The target was a DUF3331 domain-containing protein from Burkholderiaceae.

Target sequence: MQTLAPAANGMRITILESSGDRLLVRWVESGKCHFGEQRWRLGIASRSGTCALSGQYIRRGQMVYRPAERPRPPNHTAMIAPEALAQRL

Starting minibinder sequence: DRKKLEELVAAFREGKISSEEFNRQLFEIQSSMSSKGYRFVFILGDGKPWQRGLPVKEKDAKRARKALERLNRSNLSLEEKDKEFEKIRKEFEQ

Predicted complex (target, then binder):
């Protein structure tokens, strides 16, 4: 699927695992951060934005996956829409 | 649960259900599988033409991910990758 998470600025995002309300995400952002395995949880979007995987619009209040690591990671504002997983199942 | 997942994905691709309905049902299926000790192991990412998800027992998740990553990086055609994926899936169905 060519429309998911464009590779701008050396950014690469891979969904590794999914279970219940959790994702395991590989996040590589050259020059900023690199997570070989980062835990994400299903929650509520605190603001509008875009899905990091598909680029689709996300409305405030929408159900989304967000990073759930402590301490708060550099990519803590990133969001992934659950429907972005649909075309890979 | 695999059959339910396949039916859900097919309905979504055919436009029979909304994204919101798909997301709710997907979450329910994944929660059910998680309570039974299963995980979905994926190779989902930016721009890759071959992408698949594989349900496995939690204890097998790391090994399954390595197998899928190796297959994804191979020089096999998409058809050959699908055939190898089915062999891997059967190996982990235990």
């Amino acid at each position: 699927m060519q429309t998911l998470a464009p590779a701008a600025n050396g950014m690469r995002i891979t969904i590794l695992e999914s279970s219940g309300d959790r994702l395991l995400v590989r996040w590589v952002e050259s020059g900023k951060c690199h997570f070989g395995e980062q835990r994400w949880r299903l929650g509520i979007a605190s603001r509008s934005g875009t899905c990091a995987l598909s680029g689709q619009y996300i409305r405030r209040g929408q159900m989304v996956y967000r990073p759930a690591e402590r301490p708060r990671p550099p990519n803590h504002t990133a969001m992934i829409a659950p429907e972005a997983l649909a075309q890979r199942l | 649960d695999r059959k339910k997942l396949e039916e859900l994905v097919a309905a979504f691709r055919e436009g029979k259900i909304s994204s919101e309905e798909f997301n709710r049902q997907l979450f329910e299926i994944q929660s059910s599988m998680s309570s039974k000790g299963y995980r979905f192991v994926f190779i989902l990412g930016d721009g890759k033409p071959w992408q698949r998800g594989l349900p496995v027992k939690e204890k097998d998740a790391k090994r399954a991910r390595k197998a899928l990553e190796r297959l994804n990086r191979s020089n096999l055609s998409l058809e050959e990758k699908d055939k190898e994926f089915e062999k891997i899936r059967k190996e982990f169905e235990q």

All structures and changes in binding described here were computed, not measured.

The first variant combined F22E, in the binder's second helix, with D46F, in a loop. The starting design had no reliable placement on the target, so neither original residue had assignable contacts. Predicted affinity was essentially unchanged, and the starting design remained the incumbent, the best design so far. The variant could not be placed reliably either.

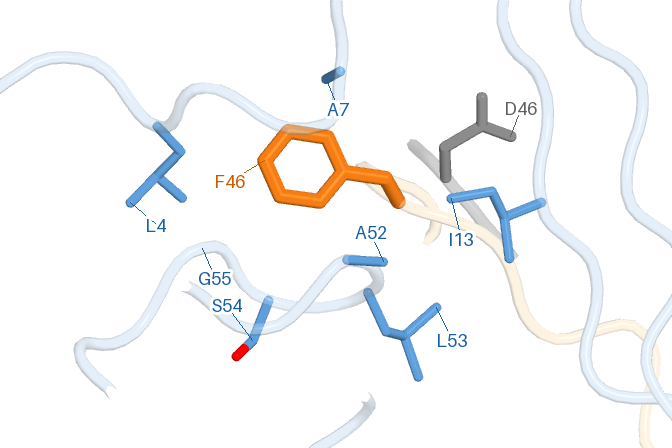
D46F near target Ile13, Ala52 and Leu53, with the old side chain in gray, the new one in orange and target residues in blue. In every panel, a dashed line is a polar contact in that particular model; the text goes by what most predictions agree on, which may be fewer bonds.

Next came V41D in the first strand and G45A in the loop after it, again with no known contacts to lose. The pair was predicted to impair binding. The binding mode stayed uncertain, so contacts offered no explanation, although aspartate generally suits a strand less well than valine.

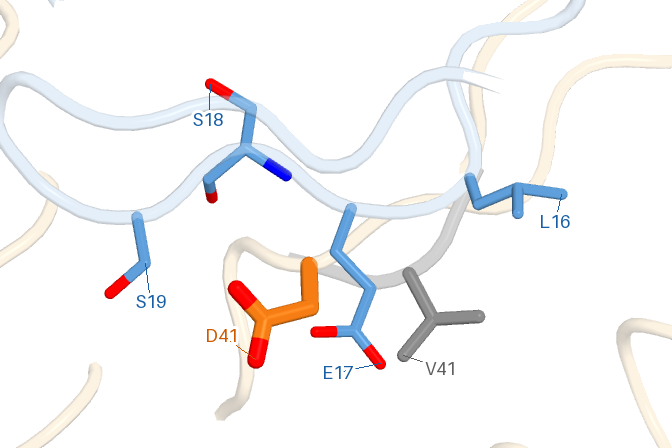
V41D beside target Leu16, Glu17, Ser18 and Ser19.

L26V and F42E altered hydrophobic residues of the second helix and first strand, whose target partners were still undefined. Predicted affinity decreased. No clear docking emerged, and the loss of nonpolar surface was only a possible cause.

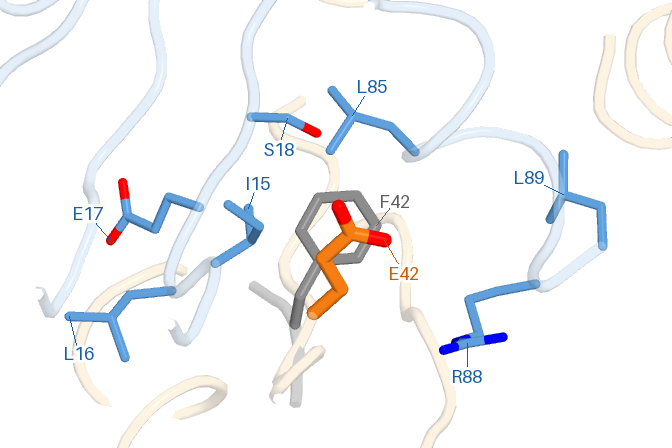
F42E with target residues including Ile15, Leu16, Leu85 and Leu89.

S35R in the second helix came with K48G in a loop, where neither old residue had an established partner. Together they were predicted to improve binding, and this variant became the incumbent. The binder now took up a defined position, yet neither Arg35 nor Gly48 touched the target consistently. The benefit may have been indirect, perhaps through a loop conformation open to glycine.

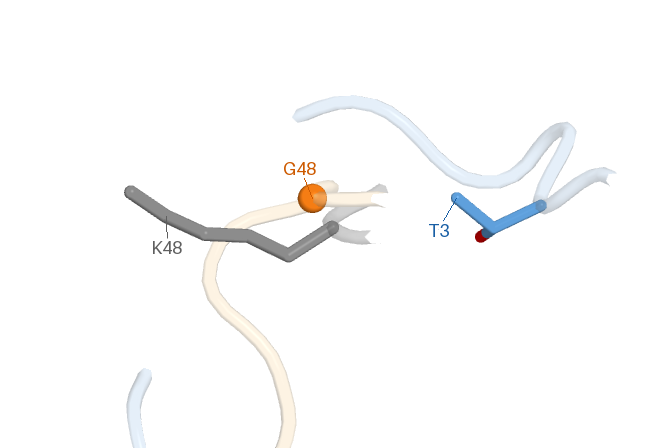
K48G shown with target Thr3.

K3E and R13K both fell in the first helix. Binder Lys3 had no lasting contact, while Arg13 hydrogen-bonded to the backbone of target Ala86 and Leu89. Predicted affinity hardly moved, and the incumbent stayed. Glu3 likewise found no partner, and Lys13 rested against target Gln87, which may have offset the lost bonds.

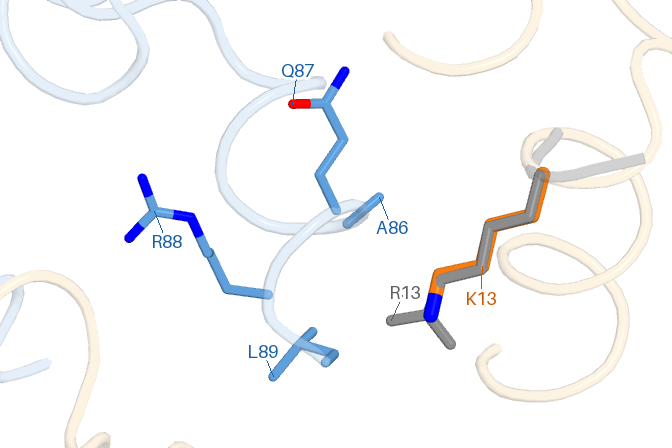
R13K beside target Ala86, Gln87, Arg88 and Leu89.

Y38F changed a first-strand tyrosine that grazed target Ser19, and G48A changed the new loop glycine, which had no persistent contact. This variant was predicted to destabilize the complex. It could no longer be placed with confidence. That fitted a need for glycine in the loop, but the missing tyrosine hydroxyl could also have been responsible.

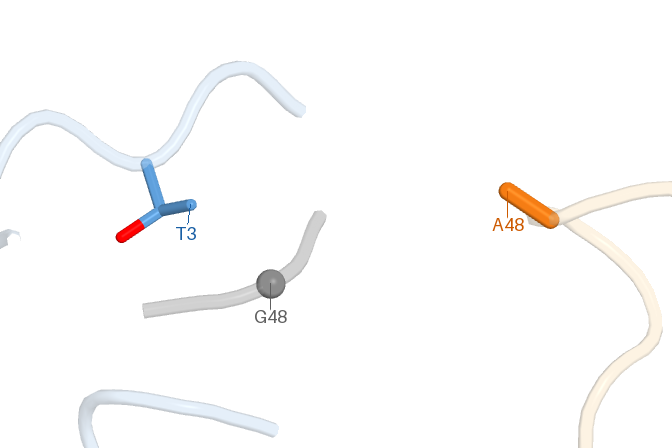
G48A with target Thr3, the variant superimposed on the earlier design's pose.

R13T was paired with N23K. Binder Arg13 bonded to the backbone of target Ala86 and Leu89, while Asn23, in the second helix, lay against target Pro82 and hydrogen-bonded to both the backbone and side chain of Glu83. Predicted affinity decreased, and the binding mode became uncertain. Threonine may have been too short, or lysine too long, to reproduce those bonds, even though lysine's charge complements glutamate.

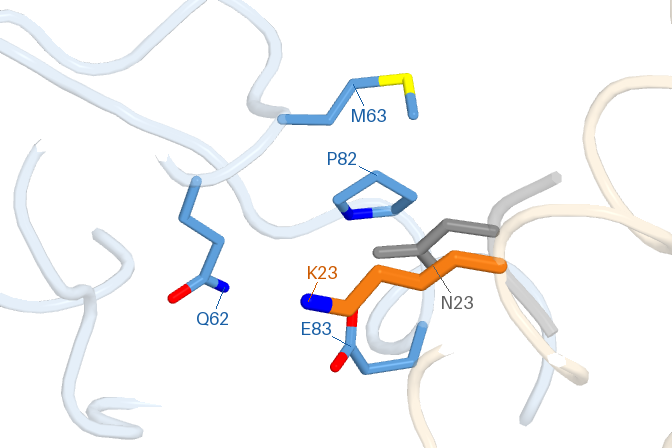
N23K near target Gln62, Met63, Pro82 and Glu83.

R13K was then tried alone, replacing the arginine that bonded to the backbone of target Ala86 and Leu89. It left predicted binding about the same and was not kept. Lys13 again leaned on target Gln87, suggesting that either long, positive side chain could serve in this incumbent.

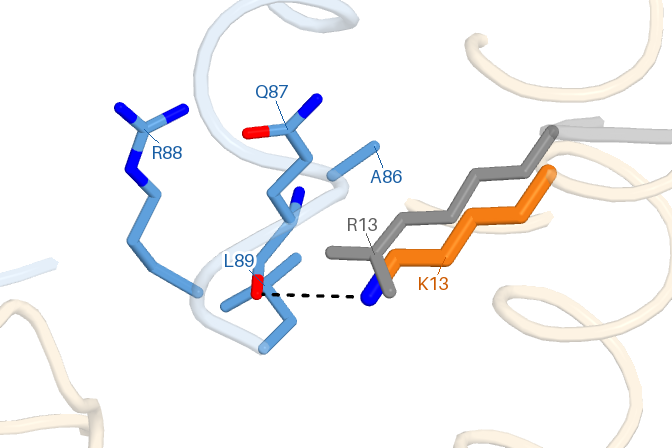
R13K and the target stretch from Ala86 to Leu89.

L26F altered a second-helix leucine that only brushed target Pro82, and F40L a first-strand residue whose backbone paired with that of target Ser18. Predicted affinity increased, and both mutations were carried forward. Phe26 packed against target Leu85, and Leu40 kept the backbone bond. Binder Ser19 gained a hydrogen bond to target Glu83, while binder Gln30 lost one to target Tyr65. The ring at position 26 plausibly filled space beside the target helix, though neither mutation was tested alone.

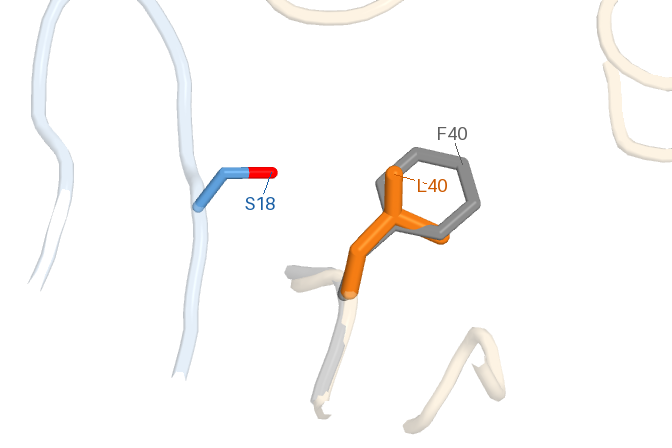
F40L next to target Ser18.

Q30G and A61G removed side chains from the second and third helices. Binder Gln30 had hydrogen-bonded to target Ser18 and packed against Gly20, and binder Ala61 had lightly touched target Glu17. The mutations were predicted to impair binding. Both glycines made only faint contacts, and binder Asn23 lost target Met63, although binder Leu40 gained packing with target Ser18. The lost hydrogen bond and glycine's tendency to weaken helices were both plausible causes.

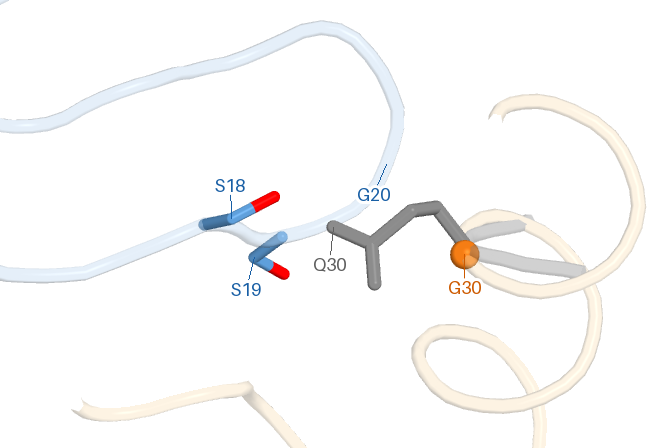
Q30G beside target Ser18, Ser19 and Gly20.

Q30T replaced the same glutamine, and G45E a loop glycine that skimmed target Ile13, Thr14 and Leu53. A decrease in predicted affinity followed. Thr30 bonded to the backbone of target Gly20 instead of to Ser18, Glu45 lay against target Thr14, and binder Arg13 lost a bond to the backbone of target Gln87. The new contacts apparently did not repay the lost ones, or the loop accommodated a side chain poorly.

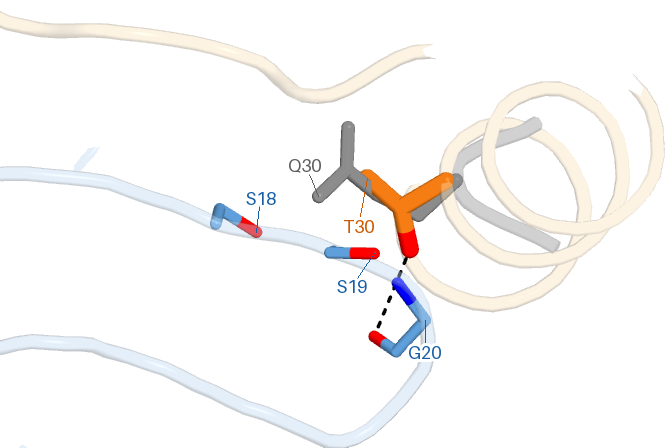
Q30T with target Ser18, Ser19 and Gly20.

N23Y and Q30H put rings in place of the second helix's amides at these positions. Binder Asn23 had contacted target Met63, Pro82 and Glu83, and binder Gln30 had contacted target Ser18 and Gly20. Predicted affinity decreased sharply. No trustworthy placement remained, so the cause was unclear, but bulky, less flexible side chains may have fitted these polar sites badly.

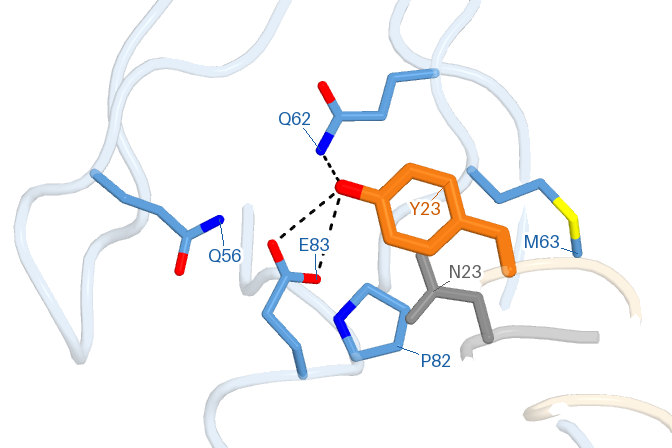
N23Y with target residues including Met63, Pro82 and Glu83.

D46T changed a loop aspartate whose backbone hydrogen-bonded to target Arg12. The predicted stability of the complex held roughly level, and the incumbent was retained. Thr46 bonded to the backbone of target Ile13 and packed against Leu53, apparently trading one set of contacts for another of similar worth.

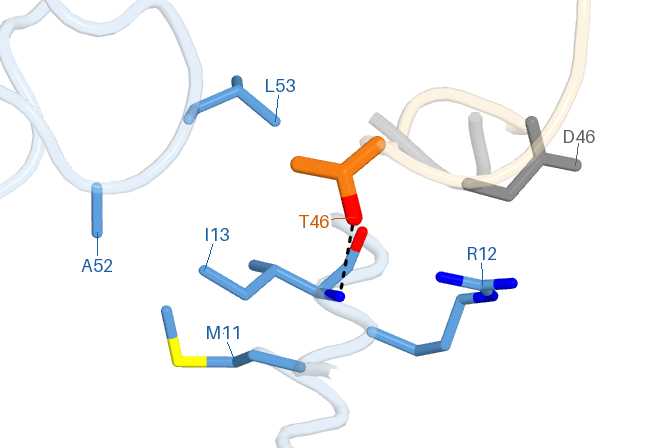
D46T near target Arg12, Ile13 and Leu53, the old binder superimposed on the new pose.

V9I enlarged a first-helix valine that sat against target Ala86 and Leu89. This single mutation was predicted to stabilize the complex and entered the incumbent. Ile9 packed only against target Ala86, so the contacts did not explain the gain. Isoleucine's larger nonpolar surface or somewhat better helix propensity may have helped.

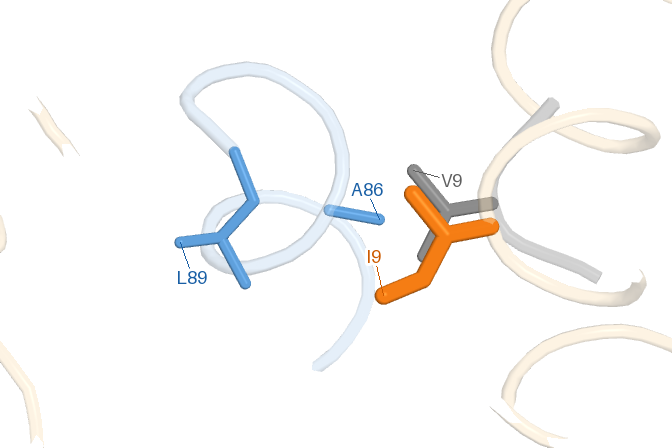
V9I beside target Ala86 and Leu89.

R13K returned, this time with A61Q. Binder Arg13 now bonded to the backbone of target Ala86, Gln87 and Leu89, and binder Ala61 just reached target Glu17. The combination was predicted to impair binding severely. Lys13 only grazed target Ala86 and Gln87, while Gln61 hydrogen-bonded to target Glu17. Elsewhere, packing was gained on target Leu89 and Ser19, but some contacts with Ala86, Glu83 and Gly20 were lost. Since R13K had been neutral before, suspicion fell on A61Q, though arginine may have mattered more in this incumbent.

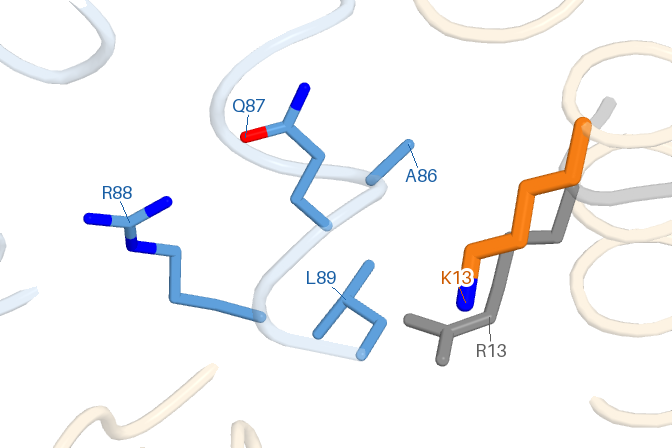
R13K with target Ala86, Gln87, Arg88 and Leu89.

F12Y modified a first-helix ring lying against target Glu83 and Ala86, and G53M a second-strand glycine in slight contact with target Leu89. Predicted affinity increased, making this variant the incumbent. Tyr12 kept the same partners, and Met53 packed against target Leu89. Binder Ile9 regained that leucine and binder Arg13 added packing with target Ala86, while contacts from binder Gln30 to the target Gly20 backbone and binder Val41 to target Glu17 disappeared. Better burial of target Leu89 was a likely reason, although the two mutations were not separated.

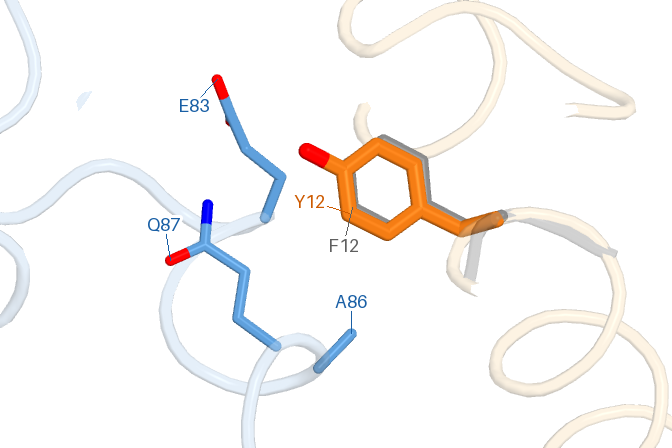
F12Y near target Glu83, Ala86 and Gln87.

S34A changed a second-helix serine that hydrogen-bonded to target Ser19, and K59E reversed a third-helix charge with no regular target contact. The complex was predicted to be strongly destabilized. Ala34 merely brushed target Ser19, and Glu59 found no partner. Binder Arg13 loosened its hold on target Ala86 and Gln87, and binder Phe42 lost packing with target Leu16, though binder Gln30 gained a bond to the target Ser19 backbone. The missing hydroxyl may have been costly, but so may the charge reversal.

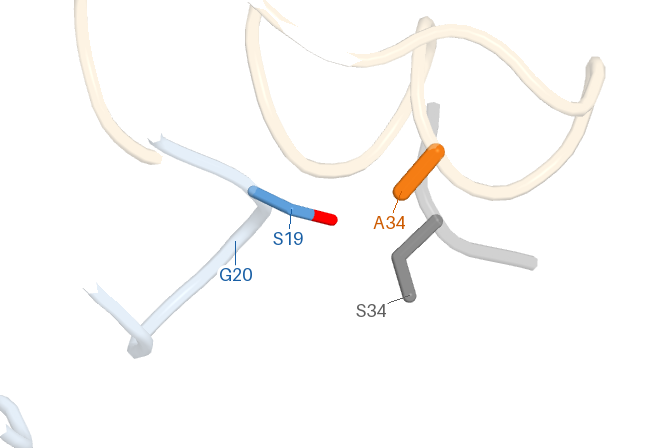
S34A beside target Ser19 and Gly20.

G45A and Q51G were both loop mutations. Binder Gly45 had skimmed target Ile13, Thr14 and Leu53, and binder Gln51 had rested on target Arg88. Predicted affinity decreased, so neither was kept. The Ala45 backbone bonded to target Arg88 and binder Asp46 engaged target Ile13, but Gly51 scarcely reached target Arg88 and Leu89. The loop seemed to have rearranged without making up for what it lost.

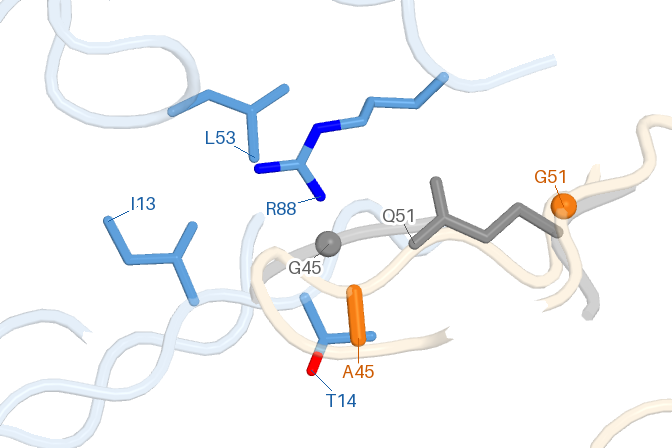
G45A and Q51G with target Ile13, Thr14, Leu53 and Arg88.

The best design overall was the variant that added F12Y and G53M to the earlier S35R, K48G, L26F, F40L and V9I. Its predicted affinity was far above that of the start, and its interface was modelled with confidence.

Final sequence: DRKKLEELIAAYREGKISSEEFNRQFFEIQSSMSRKGYRLVFILGDGGPWQRMLPVKEKDAKRARKALERLNRSNLSLEEKDKEFEKIRKEFEQ

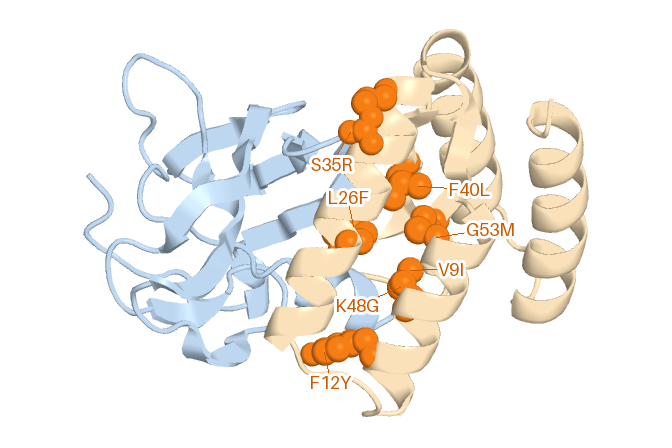
The whole final complex, with the target in pale blue, the binder in pale orange and side chains that differ from the start as orange spheres.

The predictions favored a binder that gripped two neighboring parts of this target. The first was the target strand from Ile15 to Ser18, whose backbone paired with binder Leu40, Phe42 and Leu44, the latter two adding large nonpolar side chains. Charged residues flanked this pairing: binder Arg39 and Arg65 formed salt bridges with target Glu17, Arg65 also with target Glu37, and binder Glu69 with target Arg26.

The second was the target's terminal helix and tail, from Pro82 to Leu89. Here the predictions favored sizeable hydrophobic side chains at binder positions 9 and 53 and aromatic rings at 12, 22 and 26. Binder Arg13 supplied a long hydrogen-bond donor to the target backbone, and lysine matched it only in an earlier incumbent. Neutral polar side chains completed the interface, with binder Asn23 bonding to target Glu83, binder Gln30 to target Ser18 and binder Ser34 to target Ser19.

The predictions disfavored variants that replaced those three polar residues, put a negative charge at binder strand positions 41 or 42, altered binder Ala61, or added side chains to binder Gly45 or Gly48. All these warnings came from paired mutations, so they marked positions to treat cautiously rather than proven individual causes.